# A nanobody against an SRPBCC family protein

A methionine sits in a short loop of our target, offering a flexible, greasy side chain to whatever comes near. The target is an SRPBCC family protein from the Terrabacteria group, and the binder is a nanobody. Every structure and every verdict on binding here comes from computation, with nothing measured.

Here is the target: MVNYKISMDINKPINEVVSLYTNLGRMTEWEPGLKEIIETKGKLFNTGSEGVLVFHYQNQEMRMKTFVESNQLPKQITIIYEMMGTWNRCVNNFKQVNAITVWEMNVEFRFSKPTETPKEKFIEQTTSGMKLFKAFVEQN

And here is the starting nanobody: EVQLVESGGGLVQAGGSLRLSCVASGIDDSSFFMAWYRQPPGNERDWVATILFNSTKYADSVKGRFTVSRDNAKNTLYLQMNSLEPEDTATYYCWDFFARIWGQGTLVTVSS

In silico complex, binder last:
């Protein structure tokens, strides 16, 4: 089990940030390799909804199950992801400070098989993905 | 900066076995999410297998014959290839999903 927090400022107001974070039609613009989002229960990102994120990388399709544990936006949304024996719970907190949004992600990973991967690698990967979303929002 | 170097290719008879290695170096702690691809002569690169932490997934064409493993101490990804067929002839590449880089490739030729 791996746990960590990452905080990042986004130079846009909270409603713009949250609107883009939950915009299914635009997720392919900032999530590399994402090709399709399939809603399997309810409507994403309502609390209790489920979906599948379909990624294509170099002729490989990868499917990530998505479950919205709780939607309390604009303040918080909690999403659980599952792919290839990896379970990942992300608690996204958003707070407006003046004209910017402070985004804090609390991340938990669980594995079907133990891993020796250092925590720093998970932090690096999560930070990289957060930077892509930040750049996307700030350029709109 | 991460570099990937594949090795272990060569000429092998059909039915034989070969183990490929992919060594990651540089600032290179990103080896937890990697894959093997292969490029048959005159064709595009095809996916062979993926490893995410300790979980693996294989293309149907290689299931039961190929095994991916990793030695984290050596920062090395392995591909054990058994029951090789002429159709397995290709240049084999490792891919790092996080760093988004390829190695230079290692040629495997399977003769009948």
């Amino acid at each position: 089990m791996v746990n960590y927090k990452i905080s990042m400022d986004i130079n846009k107001p909270i409603n713009e940030v949250v609107s883009l974070y939950t915009n299914l039609g635009r997720m392919t613009e900032w999530e590399p390799g994402l090709k399709e989002i399939i809603e399997t229960k309810g409507k994403l990102f309502n609390t209790g909804s489920e979906g599948v994120l379909v990624f294509h990388y170099q002729n490989q399709e990868m499917r990530m199950k998505t479950f919205v544990e709780s939607n309390q936006l604009p303040k918080q949304i909690t999403i659980i992801y599952e792919m290839m024996g990896t379970w990942n719970r992300c608690v996204n907190n958003f707070k407006q400070v003046n004209a910017i949004t402070v985004w804090e992600m609390n991340v938990e990973f669980r594995f079907s098989k133990p891993t020796e991967t250092p925590k720093e690698k998970f932090i690096e990967q999560t930070t990289s993905g957060m930077k892509l979303f930040k750049a996307f929002v700030e350029q709109n | 900066e991460v570099q990937l170097v594949e090795s272990g290719g060569g000429l092998v008879q059909a039915g034989g076995s070969l183990r490929l290695s992919c060594v990651a170096s540089g600032i290179d702690d990103s080896s937890f999410f990697m894959a093997w691809y292969r490029q048959p002569p005159g064709n595009e690169r095809d996916w062979v297998a993926t490893i995410l932490f300790n979980s693996t997934k294989y293309a149907d064409s290689v299931k039961g014959r190929f095994t991916v493993s990793r030695d984290n101490a050596k920062n090395t990804l392995y591909l054990q290839m058994n029951s090789l067929e002429p159709e397995d002839t290709a240049t084999y590449y490792c891919w790092d999903f996080f760093a988004r880089i390829w190695g230079q490739g290692t040629l495997v030729t399977v003769s009948s």

We number sequentially along each chain, without an antibody numbering scheme. That methionine is the target's M84. On one side lies a hairpin running from Y57 to M62; on the other, F111 leads through a loop to a helix bearing K121, F122 and Q125. We compare each mutant with the parent sequence, meaning the best design so far.

## The methionine loop and the helix

We begin with L52F in CDR2, and the prediction against the parent sequence reads: equivalent. The leucine touches the target's M84, while the broader ring also reaches M83 and T86. However, the binder's T50 loses its hold on the target's Q60 and M84, which may cancel the benefit.

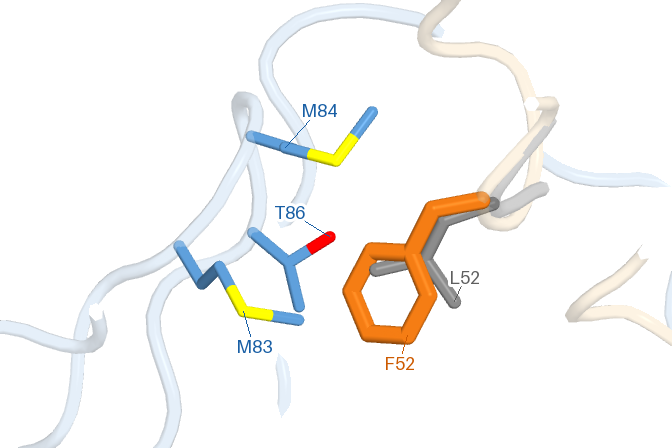
L52F beside the target's M83, M84 and T86, with the old side chain gray, the new one orange and target residues blue. Dashes in these pictures mark polar contacts in a single prediction; a bond that most other predictions lack is treated as absent in the text.

As for D29Y in CDR1, the binder is predicted to bind about as well as before. Aspartate and tyrosine both merely graze the target's K121. The backbone of the binder's D28 gains a hydrogen bond to that lysine, while its T50 loses one to the target's Q60.

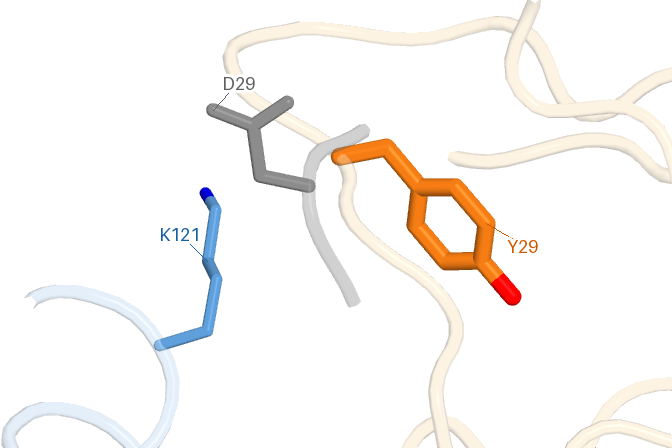
D29Y with the target's K121.

The binder with F32P, also in CDR1, should bind about as avidly as the parent sequence. The phenylalanine lies against the target's T117, K121 and Q125, whereas proline only brushes T117. Apparently the ring is dispensable, or proline's stiffer backbone compensates.

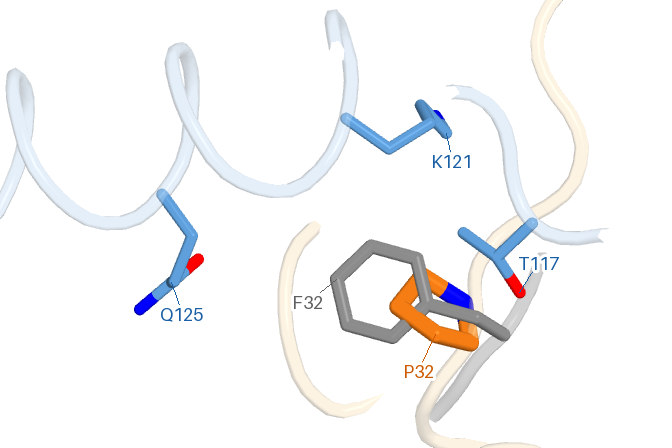
F32P with the target's T117, K121 and Q125.

We examine F98Y in CDR3, and the predicted result is parity. Phenylalanine rests on Q125 and S128 of the target's helix; tyrosine just skims S128, and its hydroxyl finds no partner. The parent sequence is still our starting design.

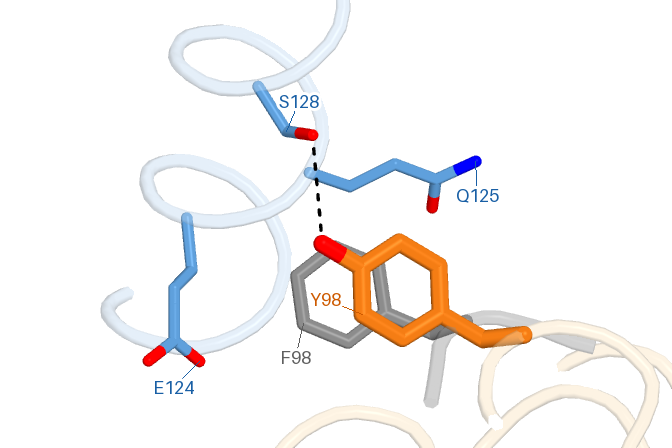
F98Y near the target's E124, Q125 and S128.

Together, D29Y, S30N, F32P and L52F are predicted to favor binding, and all four are carried forward. The binder's F52 again spans the target's M83, M84 and T86, and its P32 settles against T117. Its N30 lightly touches the target's E116 and T117, where serine grazed K121, while Y29 has no stable partner in this model. Three of these substitutions are neutral alone and S30N is never tested alone, so we cannot assign the credit.

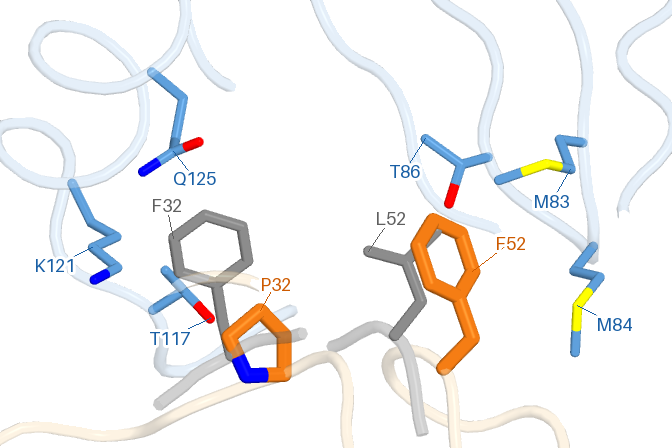
L52F and F32P with the target's M83, M84, T86, T117, K121 and Q125.

## The hairpin and the loop after F111

For F97I in CDR3, the computed comparison with this parent sequence reads: equivalent. Both side chains lean on the target's Y57, and the binder's F33 now joins in. A branched hydrophobe can evidently stand in for the ring, but with no gain we keep phenylalanine.

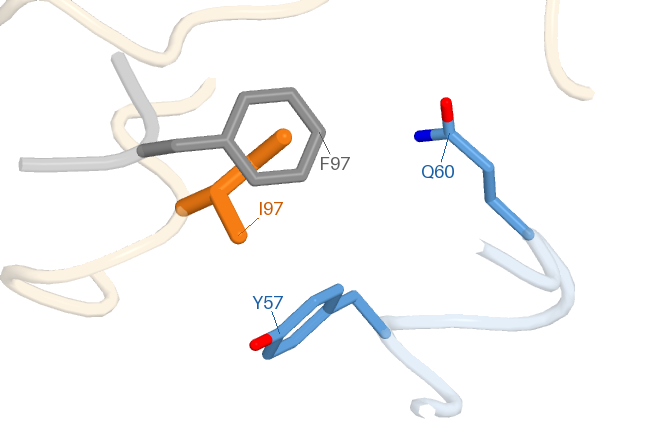
F97I with the target's Y57 and Q60.

As for F52L, N54T, W95H and F98N together, the binder ends up worse in predicted binding. Leucine 52 retains only the target's M84. Threonine 54 touches the target's T115, giving up the asparagine's contact with K113 and its hydrogen bond to the P114 backbone. Histidine 95 still meets the target's Q58, but asparagine 98 scarcely reaches Q125, where phenylalanine covered both K121 and Q125. Lost hydrophobic contact is a plausible cause, though no substitution is isolated.

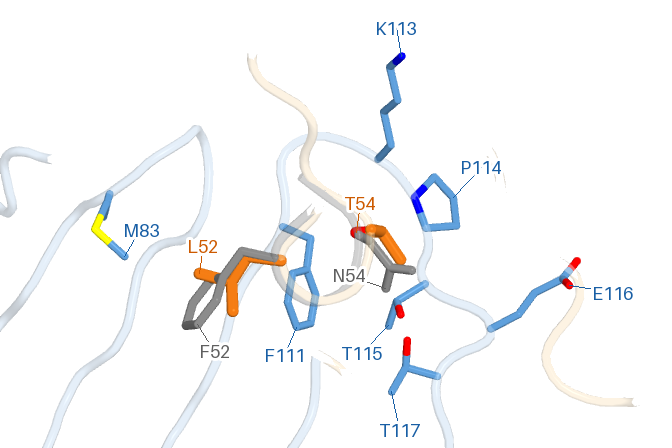
N54T and F52L, with the old binder laid onto the new pose, near the target's M83, F111 and K113 through T117.

The binder with F33E, N54L, S55I and F97V should bind far less avidly than the parent sequence. It has no reliable modelled position, so we can only consider what is removed. A charge replaces the ring lying on the target's M62, and the side chain against Y57 shrinks. Hydrophobes replace CDR2 residues that hydrogen-bond to the target's backbone at P114 and M84. Any of these could contribute.

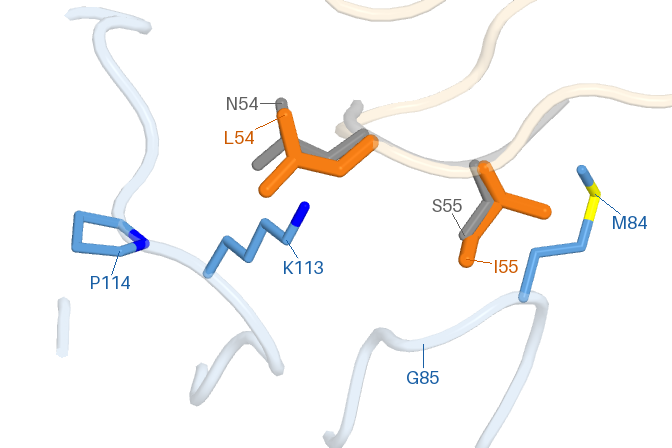
N54L and S55I, laid onto the earlier design's pose, with the target's M84, G85, K113 and P114.

We examine N54G in CDR2, and the predicted result is a gain, so glycine enters the parent sequence. The asparagine's hydrogen bond to the target's P114 backbone disappears, and only a faint touch on K113 remains. The contacts do not explain the gain. Perhaps glycine lets this turn adopt a backbone shape that is costly for residues with side chains.

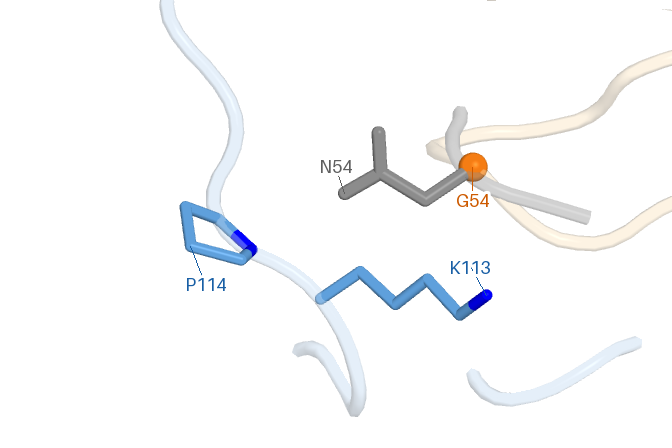
N54G with the target's K113 and P114.

K57L in the binder's CDR2 has a neutral predicted influence on binding, and we keep the lysine. It lies along the target's Q60 and hydrogen-bonds to both Q60 and the E61 backbone; leucine turns to M84 instead. This looks like an even trade of polar for hydrophobic contact, with a few new hydrogen bonds elsewhere.

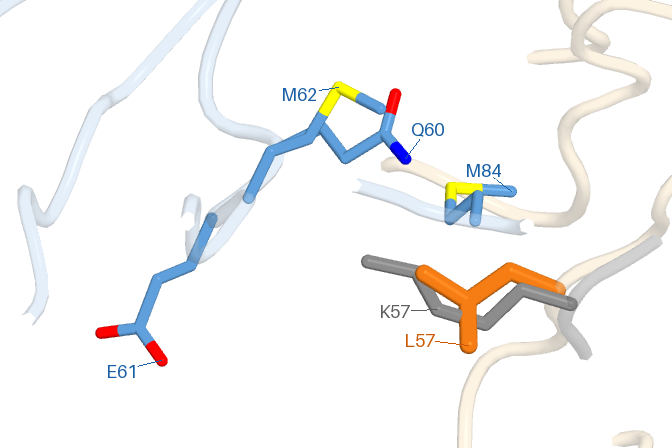
The binder's K57L with the target's Q60, E61, M62 and M84.

For F97L, the prediction against the parent sequence reads: worse. Leucine meets the target's Y57 just as phenylalanine does, so the contacts leave the loss unexplained. Isoleucine was tolerated in the previous parent sequence, which suggests that exact shape or context matters beyond hydrophobicity.

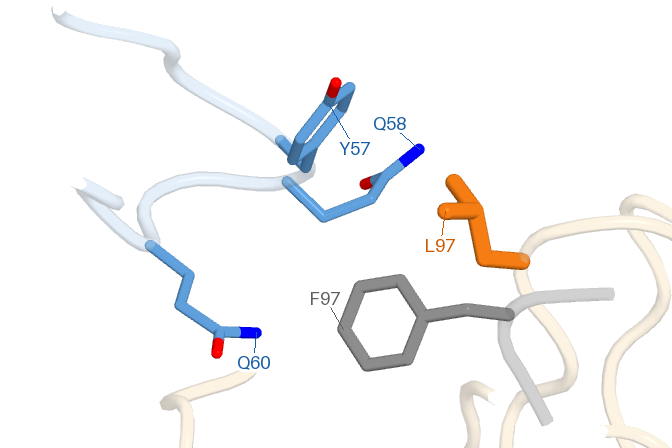
F97L with the target's Y57, Q58 and Q60.

## Around the target's M84, F122 and K121

As for Y29I, S55N, T56V and F98R together, the binder is predicted to bind far worse, and no trustworthy complex emerges. In the parent sequence, Y29 now rests on the target's P118 and K121, and F98 on Q125. The binder's S55 hydrogen-bonds to the target's M84 backbone, with T56 just touching that methionine. Asparagine may crowd the serine's place, and arginine may be repelled by the target's K121, but both are guesses.

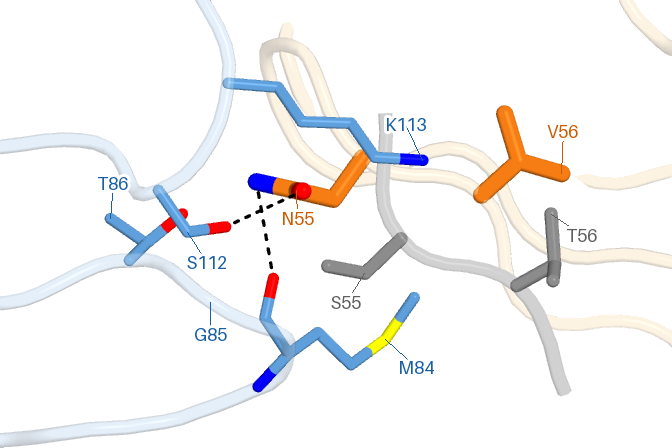
S55N and T56V with the target's M84, G85, T86, S112 and K113.

The binder with Y29K, F53L, F97Y and F98V should bind less avidly than the parent sequence. Lysine 29 exchanges the tyrosine's packing for a backbone hydrogen bond to the target's K121, bringing like charges near each other. Leucine 53 keeps the target's F111 and F122 and adds T86 and T117. Tyrosine 97 extends from the target's Y57 to M62, and valine 98 still meets Q125. Meanwhile the binder's T50 lets go of the target's Q60. Touching more residues need not mean fitting better, and the blame cannot be divided.

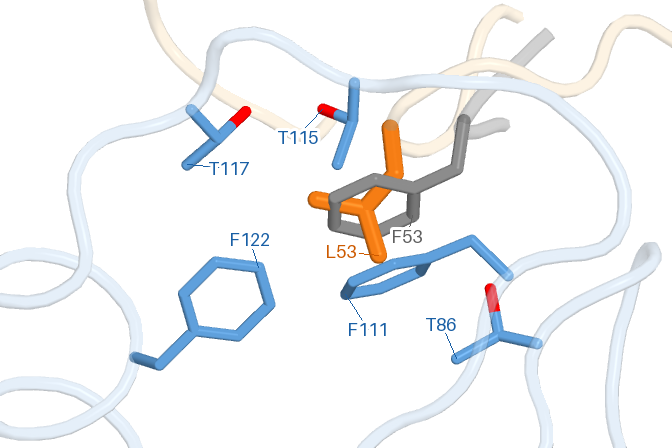
F53L with the target's T86, F111, T115, T117 and F122.

We examine Y29F, P32F, F52L and F97V together, and the predicted result is a loss. Phenylalanine 29 reaches the target's K121 only through its backbone, and phenylalanine 32 meets Q125 where proline met T117. Leucine 52 and valine 97 keep their predecessors' partners. The binder's T50 and K57 both lose contact with the target's Q60, hinting at a shift across the interface.

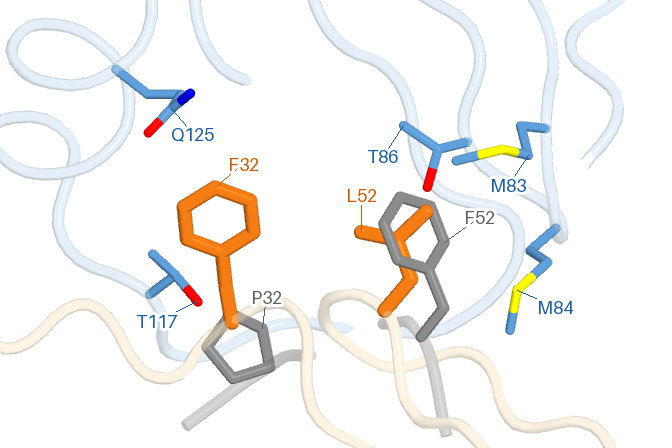
F52L and P32F with the target's M83, M84, T86, T117 and Q125.

F53W in CDR2 is predicted to disfavor binding strongly. Phenylalanine nestles against the target's F111 and F122, and tryptophan additionally reaches T117 and K121. Yet the binder's P32 leaves the target's T117, and its T50 and K57 stop packing against Q60. We can infer that the larger ring overfills this spot and displaces the binder.

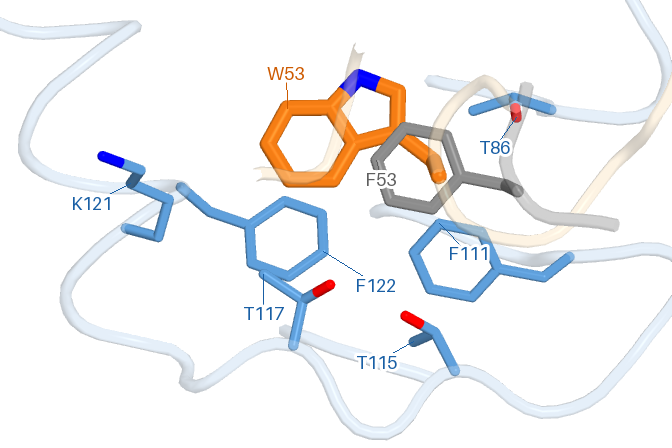
F53W with the target's T86, F111, T115, T117, K121 and F122.

For A99D in CDR3, the computed comparison reads: better, and the aspartate joins the parent sequence. Alanine makes no lasting contact, whereas the carboxylate forms a salt bridge with the target's K121. Nothing else changes in the contacts, so the charge pair is the likely cause.

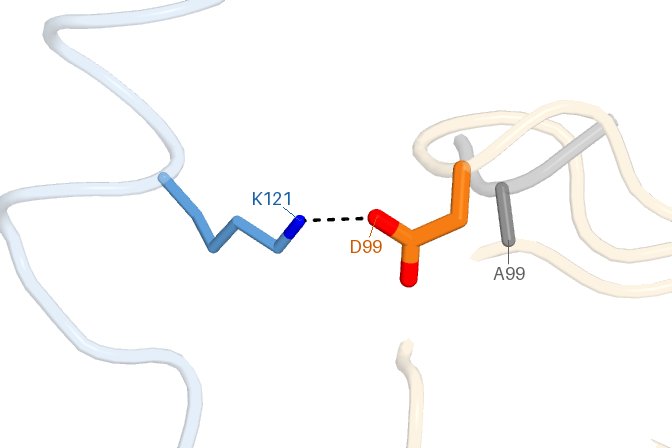
A99D with the target's K121.

As for T50Y in CDR2, the binder ends up with weaker predicted binding. Threonine sits against the target's Q60 and hydrogen-bonds to it; tyrosine spreads over Q60, M62 and M84 but loses that bond. Hydrogen bonds from the binder's R45 and K57 to the target's N59 and E61 also vanish. Since the threonine's bond is lost in neutral mutants too, bulk disturbing the hairpin contacts seems the likelier explanation.

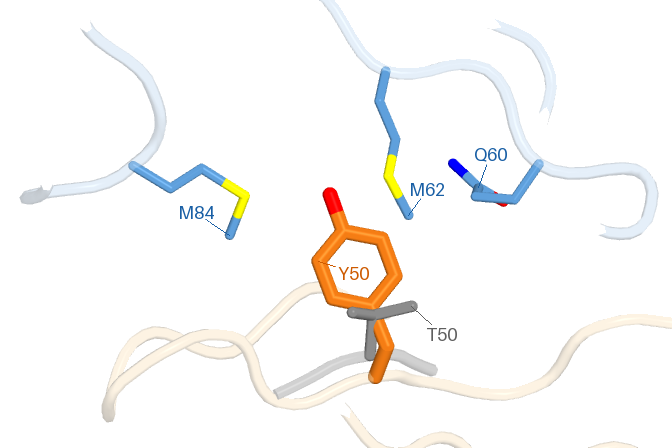
T50Y with the target's Q60, M62 and M84.

## What this target wants

The best design carries D29Y, S30N, F32P, L52F, N54G and A99D. It is predicted to bind far better than the start, with a confidently modelled interface.

Its sequence is: EVQLVESGGGLVQAGGSLRLSCVASGIDYNSPFMAWYRQPPGNERDWVATIFFGSTKYADSVKGRFTVSRDNAKNTLYLQMNSLEPEDTATYYCWDFFDRIWGQGTLVTVSS

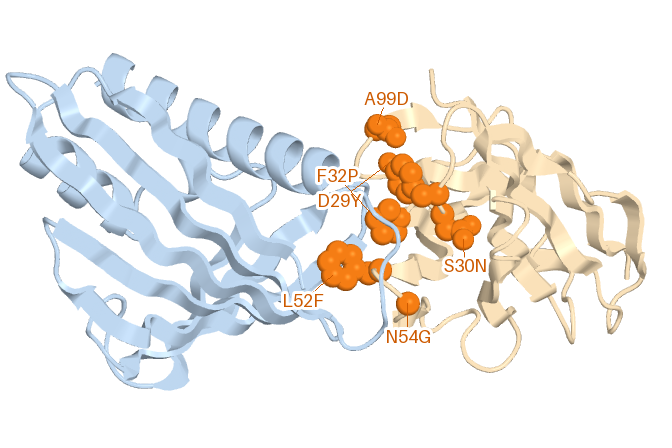
The whole final complex, with the target pale blue, the binder pale orange and side chains that differ from the start as orange spheres.

The predictions favor a closely fitted CDR2. That means a small polar T50 against the target's Q60, a phenylalanine at 53 against F111 and F122, and a glycine at 54 beside K113. The binder's F52 covers the target's M83, M84 and T86, and its S55 bonds to the M84 backbone, though neither is shown to be essential.

Along the target's helix, the predictions favor an aspartate at binder position 99 to pair with K121. Nearby, the binder's F98 meets Q125, and its Y29 and P32 cover the loop around T117. On the hairpin, the binder's F33 covers M62, its Y37 and W95 meet Q58, and its F97 rests on Y57, where isoleucine is tolerated but leucine fares worse.

Above all, the predictions argue against extra bulk at binder positions 50 and 53, where larger rings reach more of the target yet weaken modelled binding. More tentatively, they discourage replacing several interface aromatics or turn residues at once.